# Pairing a minibinder with a strand of a Salinicola DUF2845 protein

The residue that stands out at this site is an arginine in an exposed β-strand of the target, a DUF2845 domain-containing protein from Salinicola. It offers a partner a backbone to pair with, a long aliphatic stem to lean on and a positively charged tip.

Target sequence: MDLPWTRAKLGLWLTASVLIGMTGSAHAMRCDDGLTADGDSPEQVLSKCGTPASRVIELPQKRGGHVIEGAVTVERWVYGPRSGARYHLRFVAGKLVDEAVEIVP

Starting minibinder, 83 residues: GYVSYDEAVEKLMKYAEEHAANGYDVNQGNLMMPAKTFKEHAAEYPNPTAVVEKEKDGIIIYLYDKDGDLVKVFELDLKPKNQ

Structure prediction before any mutation:
Amino acid sequence: MDLPWTRAKLGLWLTASVLIGMTGSAHAMRCDDGLTADGDSPEQVLSKCGTPASRVIELPQKRGGHVIEGAVTVERWVYGPRSGARYHLRFVAGKLVDEAVEIVP
Amino acid sequence: GYVSYDEAVEKLMKYAEEHAANGYDVNQGNLMMPAKTFKEHAAEYPNPTAVVEKEKDGIIIYLYDKDGDLVKVFELDLKPKNQ
């Protein structure tokens, strides 16, 4: 059974108030000085978690030498391995929007 | 100076091997993730070039497109074992 309810994350957000504890904490990374949270800036994550193992900064896309309207900086960070897992963080326009866990063998 | 994409990958791989030999925690996934990511990101651009800067405990790679525009920056931070 595939889990289509996880694919409908946006729809699940409308009902999340009744599904307490199922989705929110699965993505947070626990650090020495706090948990990461959606909306954190890179500076806030550095303060909580220290320097990541790797960091990729994707500059705003250009067309003909000009930044495309709406293009923003995206950052992808990797923490770990930490307790058998790596954590992949994605920042869009300076705000944490995604946290994913990779199990490390 | 600028180097070819293939040379940048080779330098990153050699840098990782040297640090592993010197007792750094060089999980291939951590260092190869940026190298794999570098390959994948570079493949988005025809004829890319790169600048590689080696630091004491890390490496920075600047990726440029065919027009010389900086498109991505990769930063690796290496830590000694048991930190």
């Amino acid at each position: 059974m595939d889990l289509p309810w996880t694919r409908a994350k946006l729809g699940l957000w409308l009902t999340a108030s009744v599904l307490i504890g199922m989705t929110g904490s699965a993505h947070a990374m626990r650090c020495d000085d706090g948990l990461t949270a959606d909306g954190d800036s890179p500076e806030q994550v550095l303060s909580k978690c220290g320097t990541p193992a790797s960091r990729v900064i994707e500059l705003p896309q250009k067309r003909g030498g000009h930044v495309i309207e709406g293009a923003v900086t995206v950052e992808r960070w990797v923490y770990g391995p930490r307790s058998g897992a790596r954590y992949h963080l994605r920042f869009v326009a300076g705000k944490l929007v995604d946290e994913a866990v990779e199990i490390v063998p | 100076g600028y180097v070819s994409y293939d040379e940048a990958v080779e330098k990153l791989m050699k840098y990782a091997e040297e640090h592993a030999a010197n007792g750094y925690d060089v999980n291939q996934g951590n260092l190869m993730m940026p190298a794999k990511t570098f390959k994948e990101h570079a493949a988005e651009y025809p004829n890319p070039t790169a600048v590689v800067e080696k630091e004491k405990d890390g490496i920075i790679i600047y990726l440029y497109d065919k027009d010389g525009d900086l498109v991505k920056v990769f930063e690796l931070d290496l830590k000694p074992k048991n930190q």

In the starting design, binder strand 3 runs antiparallel to the target strand. Binder Val71, Val73, Glu75 and Asp77 make backbone hydrogen bonds with target Leu59, Ile57, Arg55 (the arginine in question) and Ala53, respectively. Binder Asn27 and Asn30 reach a second patch, formed by target Gly80, Pro81 and Arg86.

All structures and binding effects here come from a computer model's assessment of the interface, and none is measured. Each variant is made from, and compared with, the best design so far, called the parent sequence.

## 1. Asn27→Met

Binder Asn27 sits in a loop, resting against target Pro81 and hydrogen bonding to Arg86. The Asn27→Met variant is expected to bind the target far less tightly than the parent sequence.

No reliable bound arrangement emerges, so there are no new contacts to inspect. Methionine is longer and lacks the amide oxygen, which may make it a poor neighbour for the arginine. Asn27 stays.

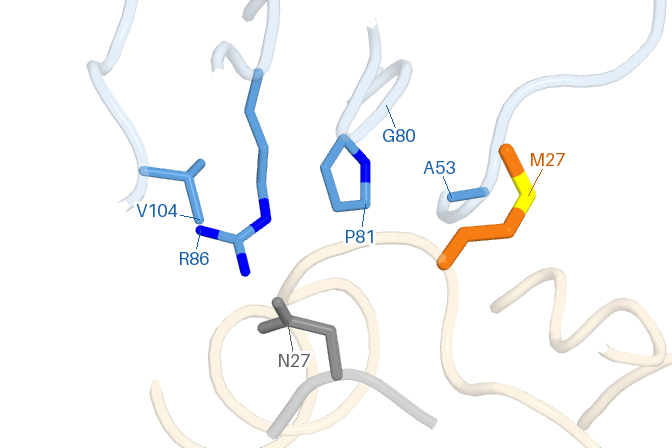
Asn27→Met laid onto the parent's pose near target Ala53, Gly80, Pro81 and Arg86, with the old side chain gray, the new one orange and target residues blue. Throughout, dashed lines are the polar contacts of just the one model drawn; the text goes by what most predictions agree on, which may be fewer bonds.

## 2. Val73→Trp

Binder Val73, in strand 3, pairs through its backbone with target Ile57. Applied to this binder, Val73→Trp is predicted to be strongly detrimental to binding.

The model cannot place this variant with confidence, which leaves the cause open. Possibly this particular parent has too little grip elsewhere to accommodate so large a change in its pairing strand. The swap is dropped.

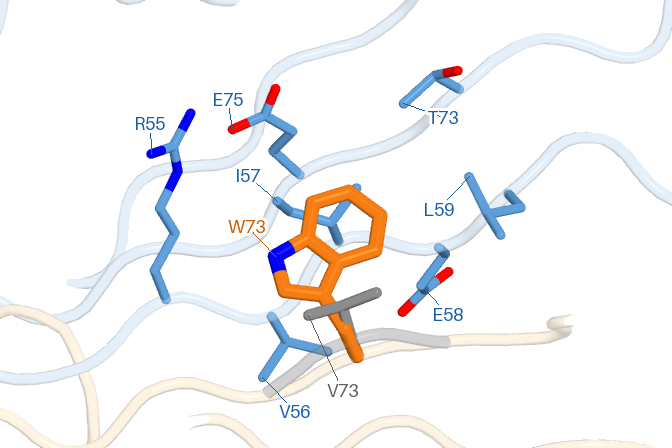
Val73→Trp laid onto the parent's pose, beside the target stretch from Arg55 to Leu59.

## 3. Asp77→Phe

Further along strand 3, binder Asp77 touches target Thr51 and makes a backbone hydrogen bond with Ala53. In the presence of Asp77→Phe, modelled binding appears greatly enhanced.

Phenylalanine keeps those contacts and also lies against target Pro52 and Arg55, while binder Met33 now meets target Val78. A broad, flat ring plausibly suits the proline ring and the arginine side chain, covering surface that the short carboxylate leaves open. Phe77 is carried forward.

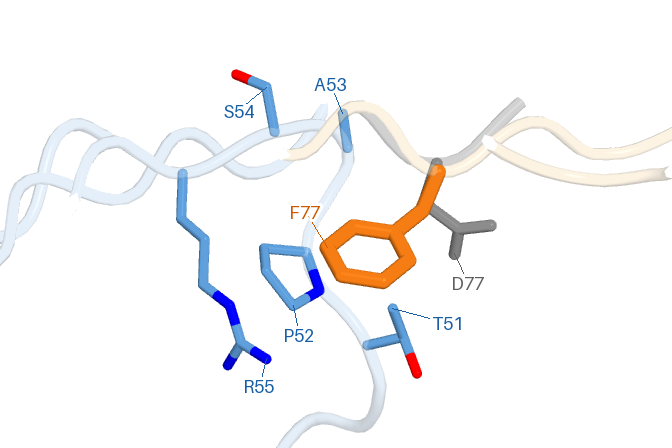
Asp77→Phe with target Thr51, Pro52, Ala53, Ser54 and Arg55.

## 4. Phe77→Pro

Binder Phe77 now covers target Thr51, Pro52, Ala53 and Arg55, with its backbone bonded to Ala53. The Phe77→Pro variant should, by prediction, bind much less tightly than the parent sequence.

Proline touches only Thr51 and Ala53, the backbone hydrogen bond disappears, and the binder shifts on the target. Having no amide hydrogen and a constrained backbone, proline probably disrupts the strand pairing as well as giving up the aromatic contact. Phe77 remains.

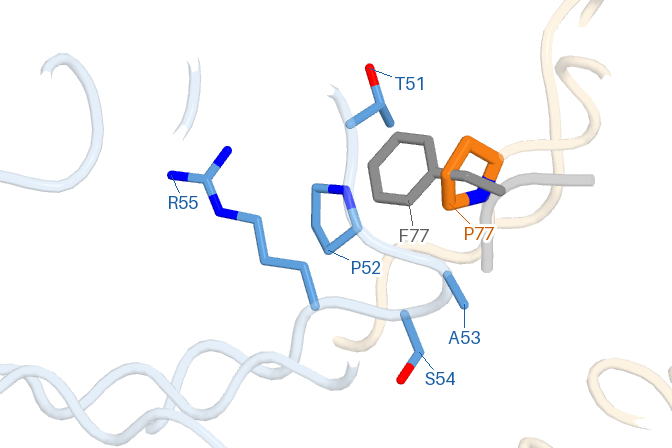
Phe77→Pro beside target residues Thr51 through Arg55.

## 5. Phe74→Arg

Binder Phe74, midway along strand 3, sits against target Val56. Applied to this binder, Phe74→Arg is predicted to be severely detrimental to binding.

The variant has no dependable docked structure. A likely explanation is that valine needs a nonpolar partner, and nothing it offers can repay the cost of stripping water from a charged group. The parent is unchanged.

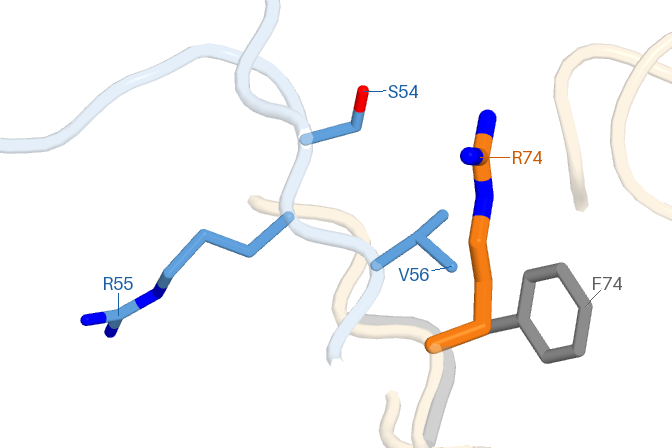
Phe74→Arg with target Ser54, Arg55 and Val56.

## 6. Phe74→Asp

This swap puts a short, acidic side chain in place of the same binder ring on target Val56. In the presence of Phe74→Asp, computed binding appears sharply diminished.

Again the model settles on no trustworthy complex. Since both charges fare badly, the trouble is probably the loss of hydrophobic bulk, which may support the binder's own fold as well as the interface. Phe74 is retained.

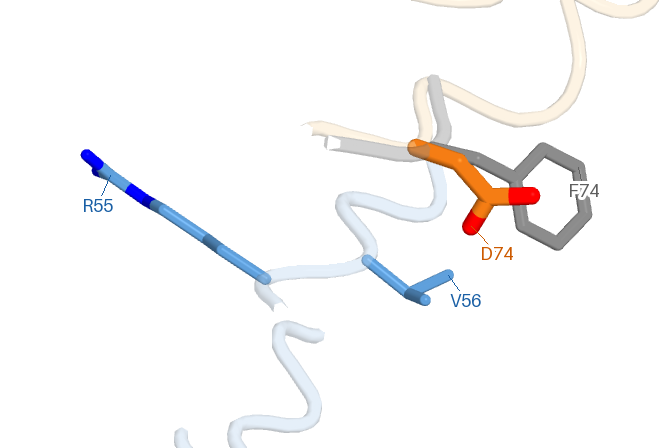
Phe74→Asp with target Arg55 and Val56.

## 7. Leu76→Ser

Binder Leu76, also in strand 3, only grazes target Ala53 and Ser54. The Leu76→Ser variant is expected to bind less tightly than the parent sequence.

Serine brushes the same residues, but binder Met33 loses target Val78 and binder Phe77 loses target Pro52. This suggests an indirect role, in which a sizeable hydrophobic side chain at 76 holds other binder residues in position. The parent keeps leucine.

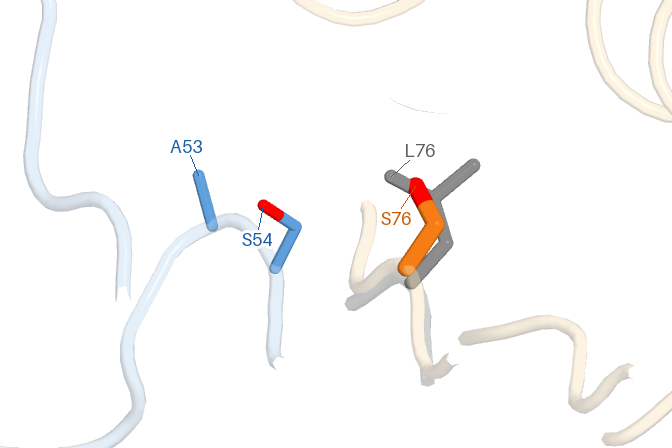
Leu76→Ser with target Ala53 and Ser54.

## 8. Tyr5→Val

Binder Tyr5 lies in helix 1 and has no consistent contact with the target. Applied to this binder, Tyr5→Val is predicted to be beneficial for binding.

Valine makes no lasting contact either, so the interface does not explain the gain. An effect on the binder's internal packing is possible, though only a guess. Val5 joins Phe77 in the parent sequence.

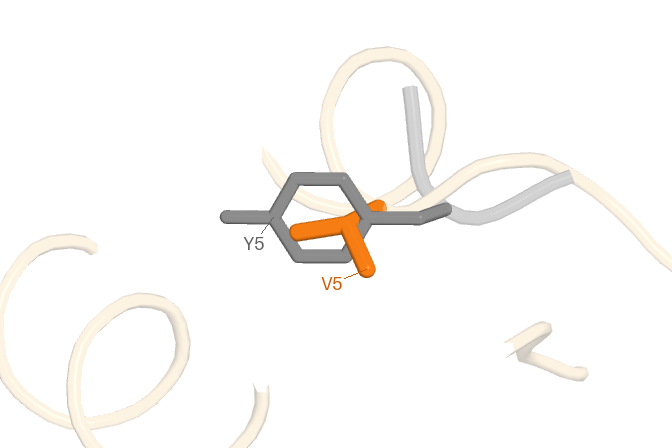
Tyr5→Val, with no target residue close enough to be drawn.

## 9. Phe77→Leu

Here an aliphatic side chain replaces the binder ring that spans target Thr51, Pro52, Ala53 and Arg55. In the presence of Phe77→Leu, predicted binding appears diminished.

Leucine preserves the backbone bond to Ala53 but packs only against Thr51. Hydrophobicity alone seems insufficient, and the reach and flat face of the ring are probably what engage the rest of the patch. Leucine is not adopted.

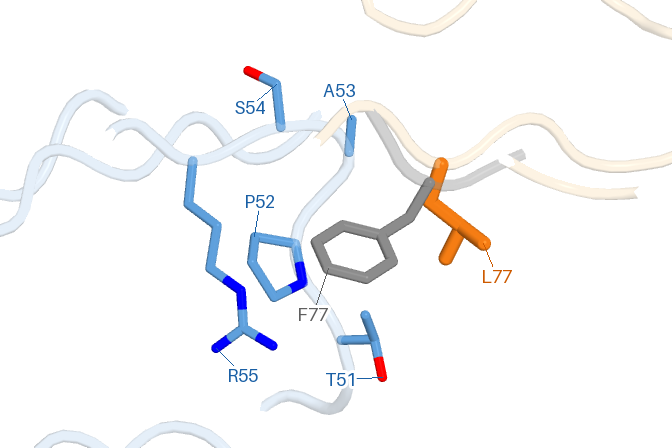
Phe77→Leu beside target residues Thr51 through Arg55.

## 10. Val73→Met

Binder Val73 contributes a backbone hydrogen bond with target Ile57. According to the model, the Val73→Met variant should bind about as well as the parent sequence.

Methionine keeps that bond and adds side-chain contact with Ile57. The extra packing apparently brings little, perhaps because ordering a flexible side chain offsets the gain. Val73 stays.

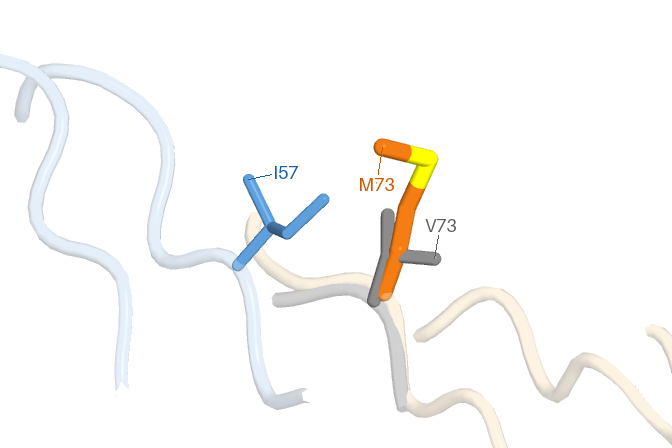
Val73→Met with target Ile57.

## 11. Phe77→Asp

With Val5 in place, this swap returns binder position 77 to its starting residue, removing the ring from target Thr51, Pro52, Ala53 and Arg55. Applied to this binder, Phe77→Asp is predicted to be detrimental to binding.

Aspartate holds on to Thr51 and the backbone bond with Ala53. The binder repositions, bringing its Val73 against target Ile57 and its Leu76 against target Ser54, but these contacts do not seem to make up for the ring. The parent, which appears to rely on Phe77 as an anchor, is kept.

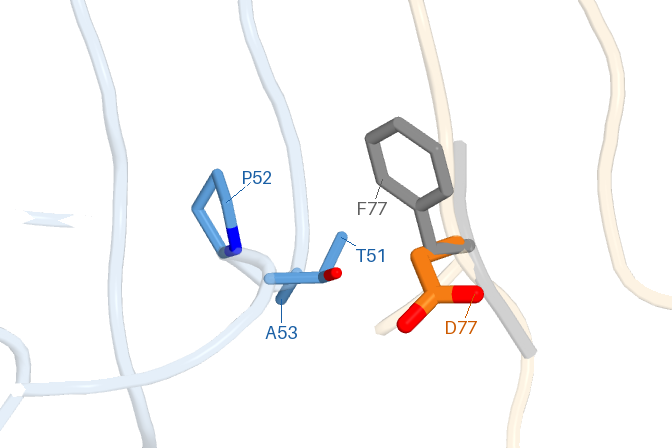
Phe77→Asp with the parent laid onto the new pose, near target Thr51, Pro52 and Ala53.

## 12. Pro34→Phe

Binder Pro34 sits in helix 2 and makes no persistent contact with the target. In the presence of Pro34→Phe, modelled binding appears strongly enhanced.

The new ring reaches target Ser54, and binder Asn30 recovers hydrogen bonds to target Gly80 and Arg86 that had lapsed since the starting design. Phenylalanine may fill a gap between helix 2 and the target strand, and removing proline may also let the helix sit more favorably. This variant cannot separate the two effects. Phe34 is carried forward with Val5 and Phe77.

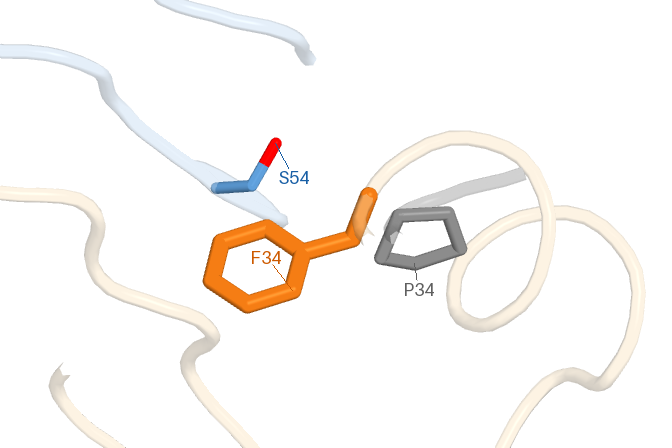
Pro34→Phe with target Ser54.

## 13. Asn30→Gly

Binder Asn30, a turn earlier in helix 2, hydrogen bonds to target Arg86 and the backbone of Gly80. The Asn30→Gly variant is expected to bind roughly as well as the parent sequence.

Glycine gives up those bonds and just skims Arg86, while binder Asn27 regains its own hydrogen bond to that arginine. The neighbouring asparagine may therefore cover for the missing one. With no clear gain, the parent keeps Asn30.

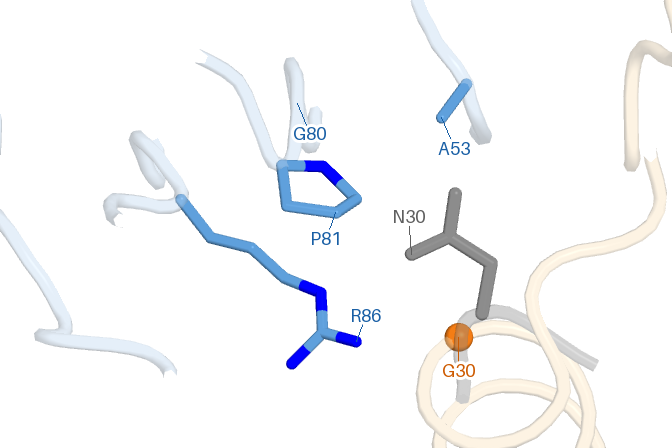
Asn30→Gly with target Ala53, Gly80, Pro81 and Arg86.

## 14. Phe77→Asp

Aspartate again replaces the binder ring on target Thr51, Pro52, Ala53 and Arg55, now in a parent carrying Phe34. Applied to this binder, Phe77→Asp is predicted to be about neutral for binding.

Besides touching Thr51 and pairing with Ala53, Asp77 this time forms a salt bridge with Arg55. Binder Val73 and Glu75 also close in on target Ile57. The salt bridge may compensate for the ring, and Phe34 may steady the complex enough to make it less dependent on position 77. Either way, the cost of a swap depends on its background. Phe77 stays.

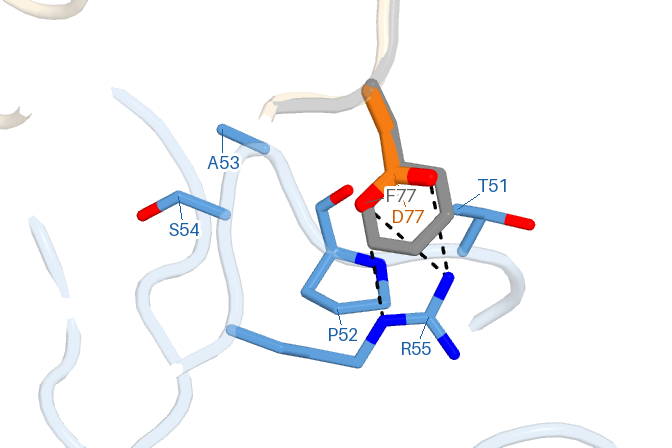
Phe77→Asp beside target residues Thr51 through Arg55.

## 15. Glu75→Asp

Binder Glu75, in strand 3, engages target Arg55 through backbone pairing, side-chain packing and a salt bridge. In the presence of Glu75→Asp, computed binding appears essentially unaffected.

Aspartate maintains all of these interactions. The long, flexible arginine can presumably meet a carboxylate that is one methylene shorter. Glutamate is retained.

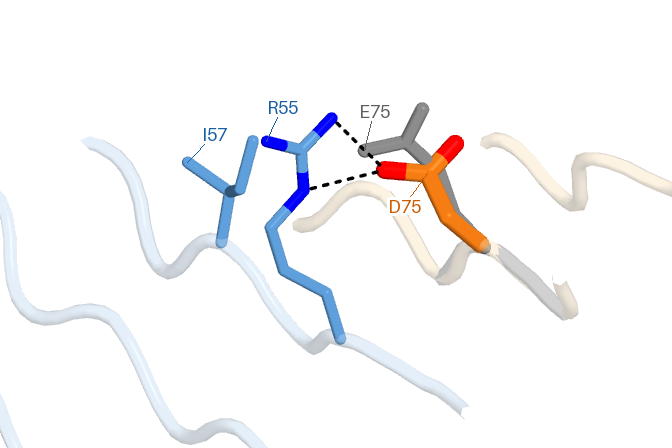
Glu75→Asp with target Arg55 and Ile57.

## 16. Val73→Trp

Binder Val73 still pairs with the backbone of target Ile57, in a parent that has gained Val5, Phe34 and Phe77 since this swap was first made. The Val73→Trp variant should, in the model, bind about as well as the parent sequence.

Tryptophan keeps the backbone bond and lies across target Ile57 and Leu59. A better anchored binder can apparently accommodate bulk that the starting design could not. As with methionine, the added contact brings no clear predicted benefit, and valine remains.

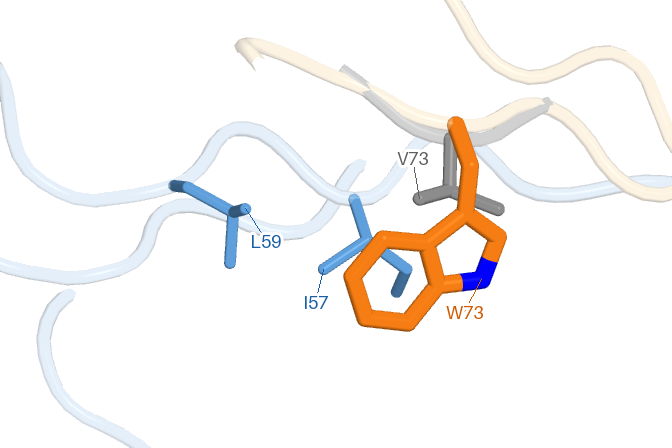
Val73→Trp with target Ile57 and Leu59.

## 17. Leu76→Ile

Binder Leu76 makes only glancing contact with target Ala53 and Ser54. Applied to this binder, Leu76→Ile is predicted to be roughly neutral for binding.

Isoleucine settles against Ser54, while binder Phe77 loses its packing with target Ala53. Set beside the serine variant, this suggests that hydrophobic bulk matters more here than exact branching. The swap is not carried forward.

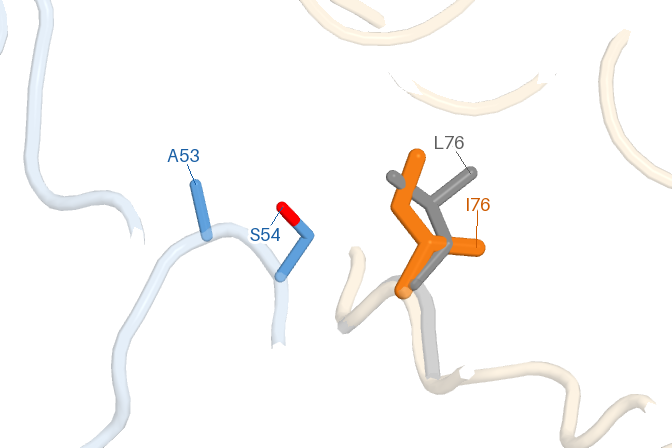
Leu76→Ile with target Ala53 and Ser54.

## 18. Glu75→His

This swap removes the carboxylate of binder Glu75, which lies against target Arg55, pairs with its backbone and forms a salt bridge to it. In the presence of Glu75→His, predicted binding appears largely unaffected.

Histidine keeps only the backbone hydrogen bond. In this parent the salt bridge thus seems dispensable, as is common for ion pairs that compete with water. The parent sequence stands.

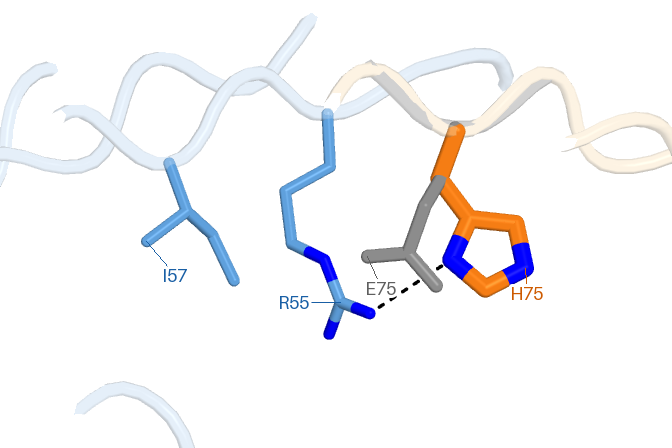
Glu75→His with target Arg55 and Ile57.

## What this target wants from a binder

The best design overall carries Tyr5→Val, Pro34→Phe and Asp77→Phe. It is predicted to bind far better than the starting design, and its interface is modelled with confidence.

Final sequence: GYVSVDEAVEKLMKYAEEHAANGYDVNQGNLMMFAKTFKEHAAEYPNPTAVVEKEKDGIIIYLYDKDGDLVKVFELFLKPKNQ

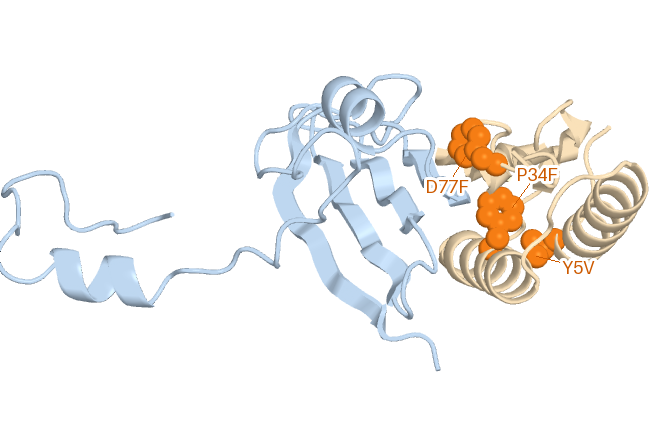
The whole final complex, with the target pale blue, the binder pale orange and the changed side chains Val5, Phe34 and Phe77 as orange spheres.

The predictions favor an unbroken strand pairing, with binder positions 71, 73, 75 and 77 bonded to the backbone of target Leu59, Ile57, Arg55 and Ala53. Along that strand they favor phenylalanine at 74 against target Val56, leucine or isoleucine at 76, and phenylalanine at 77 over target Thr51, Pro52, Ala53 and Arg55. Aspartate matches that last ring only once Phe34 is present. Binder Leu70 and Lys72 add contact with target Leu59 and Glu58, but neither is varied here.

Helix 2 supplies a second grip, with binder Phe34 on target Ser54 and binder Met33 on target Val78 and Arg86. Nearby, asparagine is preferred to methionine at binder position 27. Away from the interface, valine is preferred to tyrosine at 5 for reasons that remain unclear.

In the best design, binder positions 30, 73 and 75 each tolerate the swaps tried, without clear gain. The predictions argue against charge at 74, proline or leucine at 77, serine at 76, and tryptophan at 73 before the rest of the interface is well anchored.